The binder covers a mostly helical surface of ClpS, the ATP-dependent Clp protease adapter protein from Pseudomonadota, where hydrophobic side chains lie among glutamates and asparagines. The binder is a nanobody, and both chains are numbered sequentially, without antibody numbering. All structures and binding changes here are computed predictions, not observations.

Target sequence: MTKQNIISIDGEKQIDTVKKKVEPPPMYKVMLNNDDYTPMEFVIEVLVTYFNINPEKANQLMLTVHTQGRAVCGIFTAEIAETKVMQVNQHSRKYQHPLMCTMEPAQ

Starting nanobody: QWQLVESGGGLVQAGGSLRLSCTASGFTFSSYMMGWYRQTAGNEREWVAFIISPDSIIYADSVKGRFTISRDNAKNTVYLQMNSLKPEDTAVYYCAALHITRSGTSWGQGTPVTVSS

Predicted structure:
Amino acid sequence: MTKQNIISIDGEKQIDTVKKKVEPPPMYKVMLNNDDYTPMEFVIEVLVTYFNINPEKANQLMLTVHTQGRAVCGIFTAEIAETKVMQVNQHSRKYQHPLMCTMEPAQ
Amino acid sequence: QWQLVESGGGLVQAGGSLRLSCTASGFTFSSYMMGWYRQTAGNEREWVAFIISPDSIIYADSVKGRFTISRDNAKNTVYLQMNSLKPEDTAVYYCAALHITRSGTSWGQGTPVTVSS
């Protein structure tokens, strides 16, 4: 098993009871990516609704996506991150916006 | 120049209702995201309800189904109807106006709400 920057809770291998560690599950950054067509208000709605981000911070984070090209919206276990990505992208397409939500290892 | 004035706070029994109002002056009301935050002593302000756009209203999970936000652009006023109040809703309630491109927030003075058990 290779060592990772991501903490995991799978309990794979290693040490007896005193030194036995349950590694945290691998964590993933969930990202929003800028485009030229998605309204800024829609991005704010997504951040509040799916990531439970305070509207004031959501506005600031939306501006980061706009100016920096992308931003981290949260860090989750793989299953939760996959669910967030799916929900955001489905919601975006429902309203005919090209907004892309992606995930990557947190490292 | 800019003013947000809240009203309607007070003391109410658990299970009761209050309606908060926030009237804006000195700017074009319809051009801002309007909403409500609340704050208990020693804690950060937490958001409660927001009108992001005419078609997008959001609520904090703790108030969904109990609180309703609305706005009347002709009166430059935003309302928060608070039903089924709980002692946990006790806080100072602040009206907020957010401008999307300027990242700044304008705040009202706050209106205290106390919910007794």

Initially, the binder's CDR2 lies along the target helix bearing E41, I44, E45 and V48, with CDR1 alongside. Binder framework residues Y37 and W47 meet the region around target N54, while CDR3 reaches target M40, E41, P55, E56 and N59. Each trial modifies the best design so far, the incumbent.

## Trial 1

Q: Is predicted binding to ClpS diminished in the I52L variant?

A: No, it is enhanced, and I52L is kept. In CDR2, isoleucine touches target E41, I44 and E45, whereas leucine touches only I44 and E45. Its different branching may suit the helix, but the contacts alone do not explain the gain.

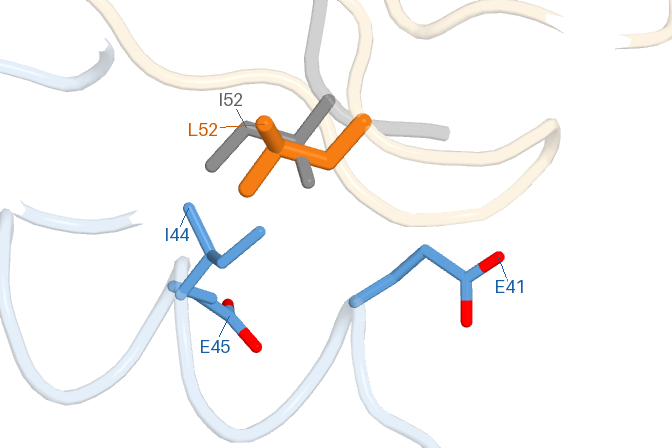
I52L is shown with the old side chain gray, the new one orange, and target E41, I44 and E45 blue. In every panel, a dashed line is a polar contact in that particular model; the text follows the consensus of the predictions, so the two can differ.

## Trial 2

Q: Does M33Y improve predicted binding?

A: Yes, and it joins the incumbent. Methionine at this CDR1 position rests against target I44; tyrosine also reaches E41 and N59. The broad ring probably covers the surface better, outweighing the contact lost between binder L52 and target E45.

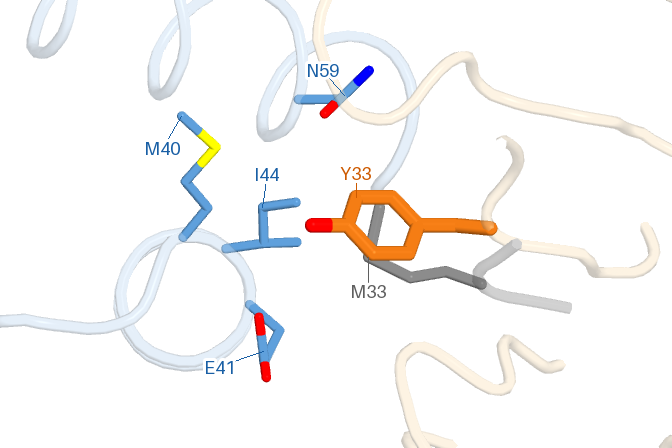
M33Y is shown with target M40, E41, I44 and N59.

## Trial 3

Q: How does Y33F+T105Y fare against the incumbent?

A: It is predicted to fare far worse and is dropped. Binder F33 loses target N59, and Y105 in CDR3 touches target E56 without threonine's hydrogen bond. Binder S56 gains a hydrogen bond to target E45, but binder Y37 loses its own to target N54. Either substitution could be responsible.

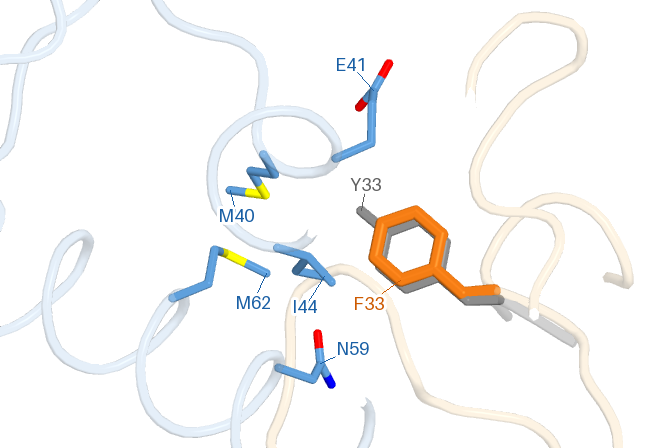
Y33F is shown with target M40, E41, I44, N59 and M62.

## Trial 4

Q: Is computed binding diminished by Y33T+I58V+T101M?

A: Yes, greatly, so the incumbent stays. The small T33 only grazes target I44, giving up E41 and N59, while V58 in CDR2 still meets target V48. Binder M101 in CDR3 trades a faint touch on target L63 for contact with M40. Despite gains elsewhere, binder Y37 loses its bond to target N54. Removing the ring is a plausible cause, though it is not isolated.

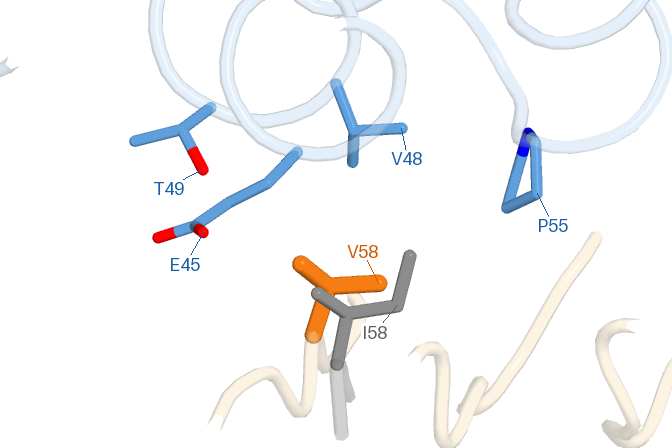
I58V is shown with target E45, V48, T49 and P55.

## Trial 5

Q: Does T105S improve modelled binding?

A: No, it makes it far worse, and threonine stays. Binder T105 lies against target E56 and hydrogen-bonds to it, but serine finds no steady contact. The nanobody shifts, separating its Y33 from target E41 and its L98 from target N59, and breaking its Y37 bond to target N54. Threonine's methyl group may steady the hydroxyl in this design.

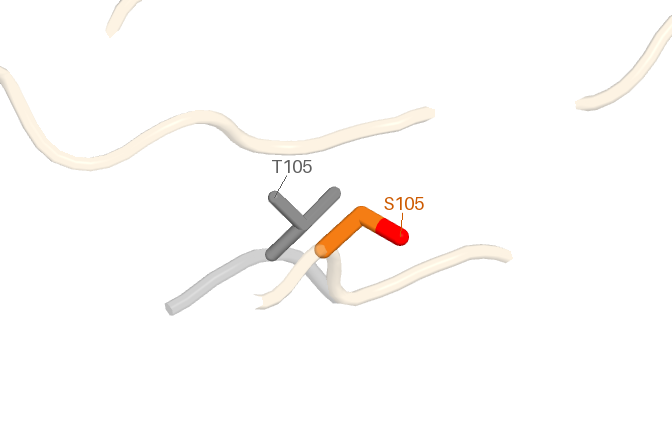
T105S is shown with the old binder laid onto the new pose and no target residue near enough to draw.

## Trial 6

Q: Briefly, how does S56I compare with the incumbent?

A: It is predicted to fare better and is carried forward. Serine in CDR2 by now only brushes target E41 and E45, whereas isoleucine settles against both and F42. Glutamates have nonpolar stems, which together with the aromatic ring probably welcome a hydrophobic partner.

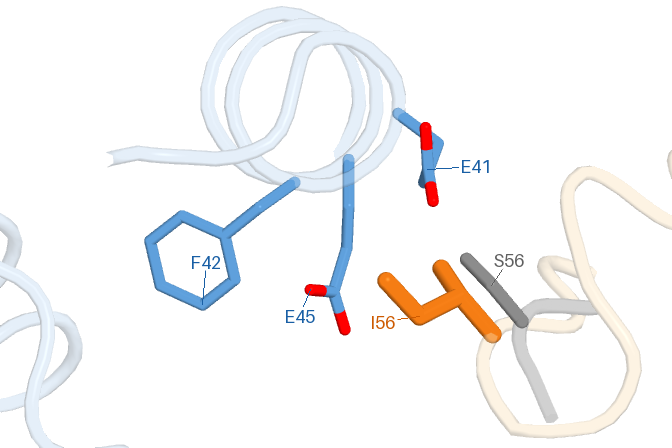
S56I is shown with target E41, F42 and E45.

## Trial 7

Q: Is predicted binding diminished in the S53N+I58R variant?

A: Yes, severely, and both CDR2 substitutions are discarded. Beforehand, binder S53 meets target E41, and binder I58 meets target E45 and V48. The variant cannot be placed reliably, so its contacts are unknown. Arginine's charge might suit target E45 yet sit poorly against V48, although S53N could also be the cause.

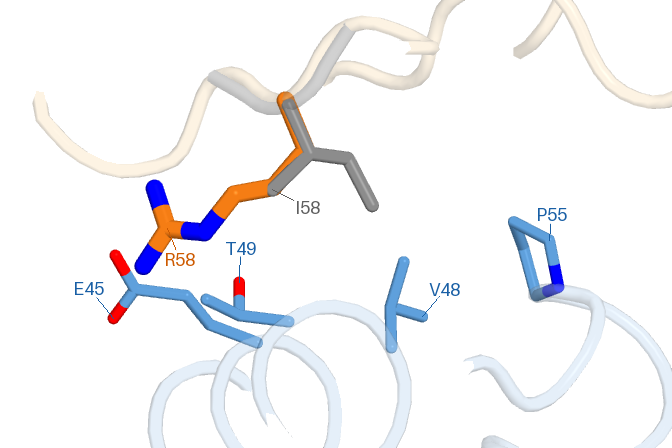
I58R is shown on the earlier design's pose, with target E45, V48, T49 and P55.

## Trial 8

Q: Does L52F improve computed binding?

A: No, it becomes much worse, so leucine stays. Phenylalanine keeps target I44 and adds E41, but binder S53 loses target E41, binder L98 loses target P55, and binder Y37 loses its bond to target N54. The bulkier ring seems to gain local contact at the expense of the wider fit.

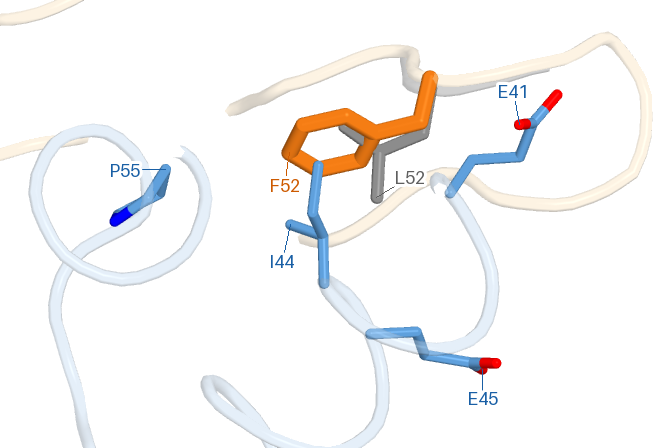
L52F is shown with target E41, I44, E45 and P55.

## Trial 9

Q: How does T105K fare relative to the incumbent?

A: It fares far worse in the prediction and is rejected. Lysine replaces threonine's hydrogen bond to target E56 with a salt bridge, and binder L52 gains target E41. However, binder Y37 loses its hydrogen bonds to target N54 and the E56 backbone. Accommodating the long side chain may cost more than pairing the charges returns.

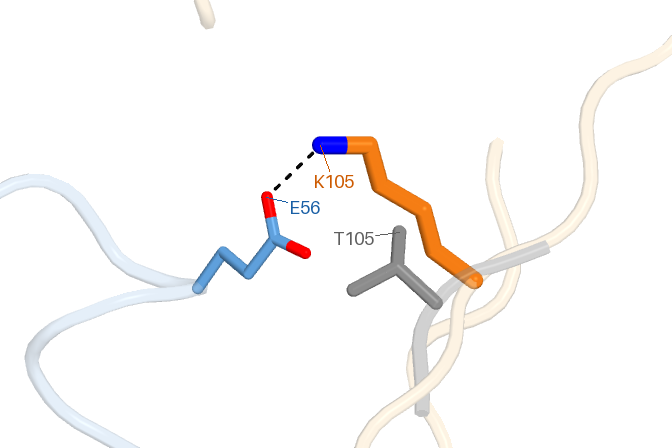
T105K is shown with target E56.

## Trial 10

Q: Is modelled binding diminished by H99N?

A: No, it is about the same, and the incumbent keeps histidine. Both residues hydrogen-bond to target N59 through the CDR3 backbone, which probably explains why this side-chain exchange matters little.

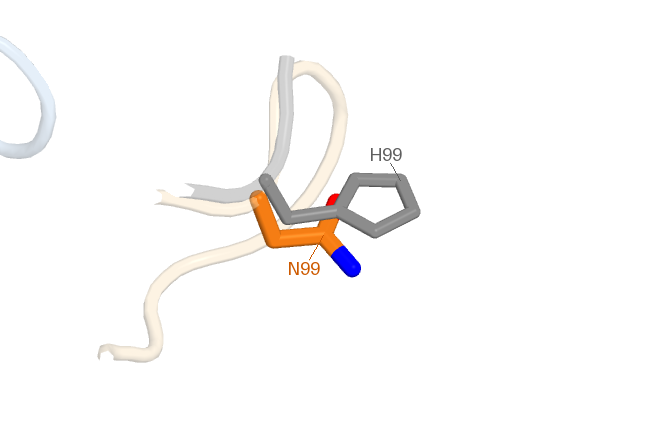
H99N is shown with no target residue near enough to draw.

## Trial 11

Q: Does I58L+R102T+S103G improve predicted binding?

A: Yes, and all are kept. Binder L58 retains target E45 and V48. In CDR3, arginine skims target N59 and L63, and T102 only L63. Where serine brushes target Q60 and L63, G103 makes a backbone hydrogen bond to Q60. Target E41 also gains binder L52 and loses binder S53. Glycine's flexibility may permit the new bond, but no substitution can be credited alone.

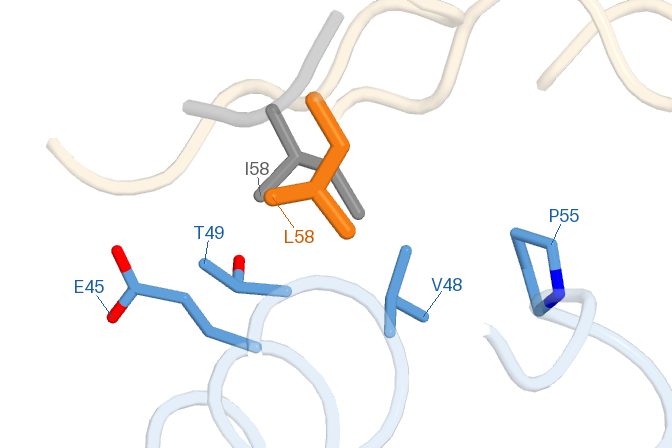
I58L is shown with target E45, V48, T49 and P55.

## Trial 12

Q: In short, how does T105S fare against the present incumbent?

A: It is predicted to fare about equally, and threonine stays. Unlike in trial 5, serine preserves both the contact and the hydrogen bond with target E56. The intervening substitutions may have steadied the interface, making threonine's methyl group less important.

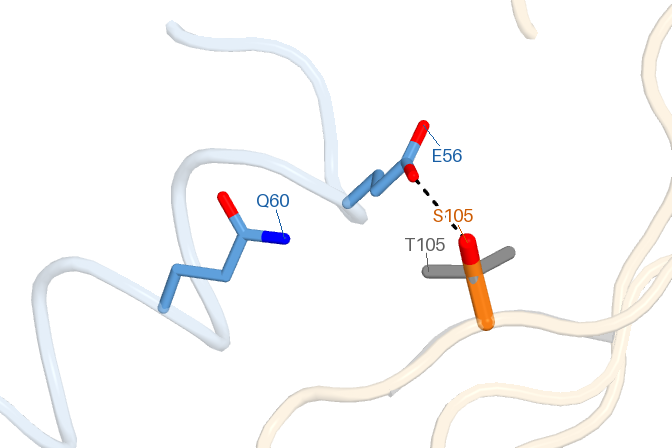
T105S is shown with target E56 and Q60.

## Trial 13

Q: Is computed binding diminished in the H99S+I100Y variant?

A: No, it is enhanced, giving a new incumbent. Binder S99 keeps the backbone bond to target N59. Isoleucine only skims target N59, M62 and L63, whereas Y100 lies against target M40. Binder Y37 replaces W47 in packing against target N54, and binder Y33 loses target N59. Aromatic rings pair well with methionine, a possible reason, though neither substitution is tested alone.

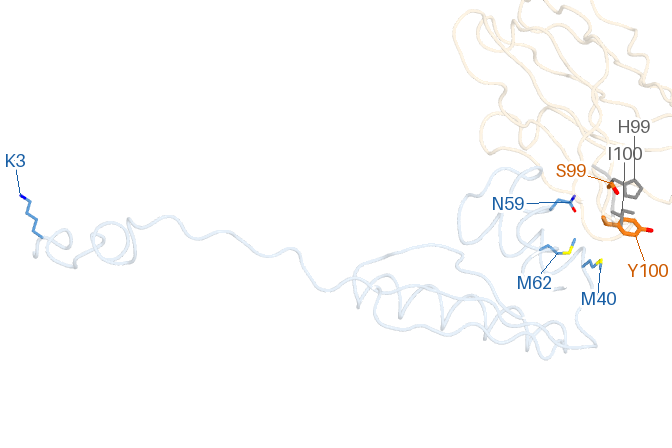
H99S+I100Y is shown with target K3, M40, N59 and M62.

## Trial 14

Q: Does L58Y improve modelled binding?

A: No, it makes it far worse and is dropped. Tyrosine keeps leucine's contact with target E45 but loses V48. Binder I56 loses target E45, and target N54 parts from binder Y37 while regaining binder W47. The ring probably fits poorly where a branched aliphatic group sits comfortably.

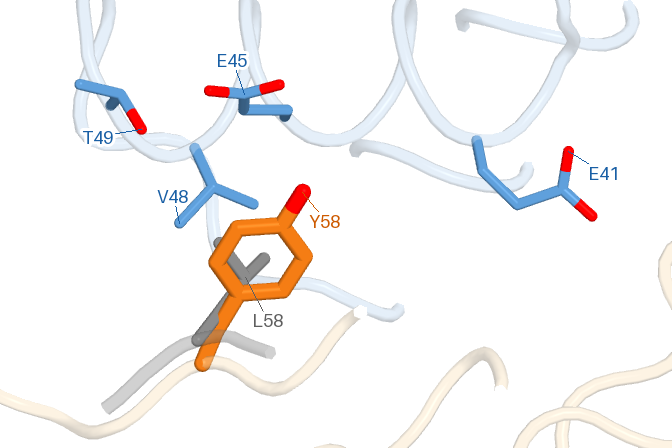
L58Y is shown with target E41, E45, V48 and T49.

## Trial 15

Q: How does L58N compare with the incumbent?

A: It is expected to fare far worse, so leucine remains. No dependable binding arrangement emerges, leaving no new contacts to inspect. Asparagine is close to leucine in size but polar, suggesting that the patch at target E45 and V48 needs a hydrophobic partner.

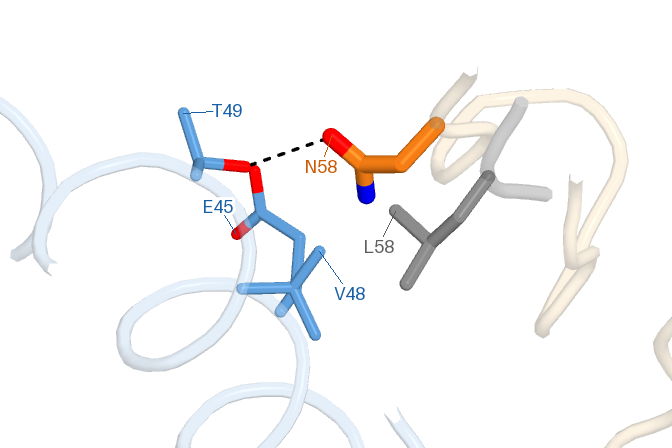
L58N is shown with target E45, V48 and T49.

## Trial 16

Q: Is predicted binding diminished by S99R?

A: Yes, sharply, and serine stays. The backbone hydrogen bond to target N59 gives way to a faint touch. Binder L98 loses target P55, and target N54 loses binder Y37 while gaining binder W47. Histidine, asparagine and serine all support the backbone bond, so arginine's length or charge may displace the loop.

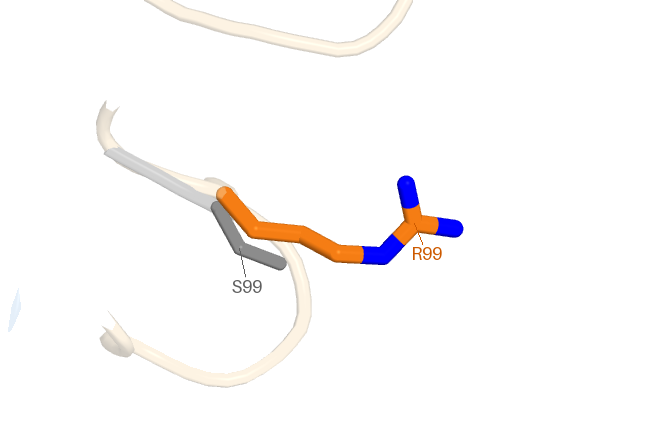
S99R is shown with the old binder laid onto the new pose and no target residue near enough to draw.

## Trial 17

Q: Does L58F+L98Y improve computed binding?

A: No, it makes it far worse, and the incumbent stands. Binder L58 covers target E45 and V48, and L98 in CDR3 covers target P55, E56 and N59. With rings replacing both, the nanobody's placement is too uncertain to assign contacts. Crowding is plausible, but cannot be pinned on either substitution.

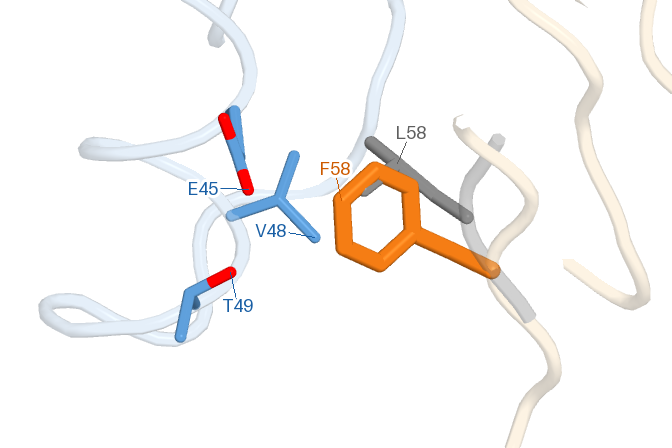
L58F is shown with target E45, V48 and T49.

## The resulting design

The best design is the trial 13 variant, which carries M33Y+I52L+S56I+I58L+H99S+I100Y+R102T+S103G and is predicted to bind far better than the start, with a confidently modelled interface.

Final nanobody: QWQLVESGGGLVQAGGSLRLSCTASGFTFSSYYMGWYRQTAGNEREWVAFILSPDIILYADSVKGRFTISRDNAKNTVYLQMNSLKPEDTAVYYCAALSYTTGGTSWGQGTPVTVSS

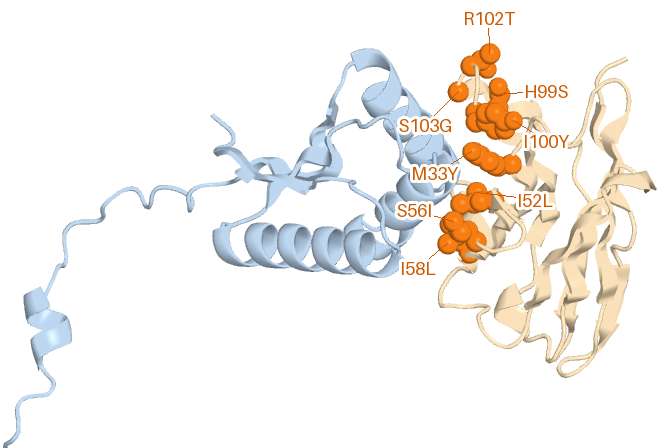
The final complex shows the target in pale blue and the binder in pale orange, with side chains that differ from the start as orange spheres.

## What ClpS wants from a binder

Along the target helix from E41 to V48, the predictions favor branched hydrophobic side chains in CDR2: L52, I56 and leucine or isoleucine at 58. They also favor binder Y33, which covers target E41 and I44 and ultimately hydrogen-bonds to E41. Binder W47, F50 and L98 surround target P55, though none is varied alone.

In CDR3, the favored design places Y100 against target M40 and makes backbone hydrogen bonds from S99 to target N59 and from G103 to target Q60. Binder position 105 does best with a small hydroxyl-bearing side chain facing target E56, threonine more dependably than serine.

The predictions disfavor aromatic rings at binder positions 52 and 58, polar residues at 58, arginine at 99 and large side chains at 105. They also favor preserving the hydrogen bond from binder Y37 to target N54. It disappears in every much poorer variant that can be placed reliably, so avoid gaining a local contact at its expense.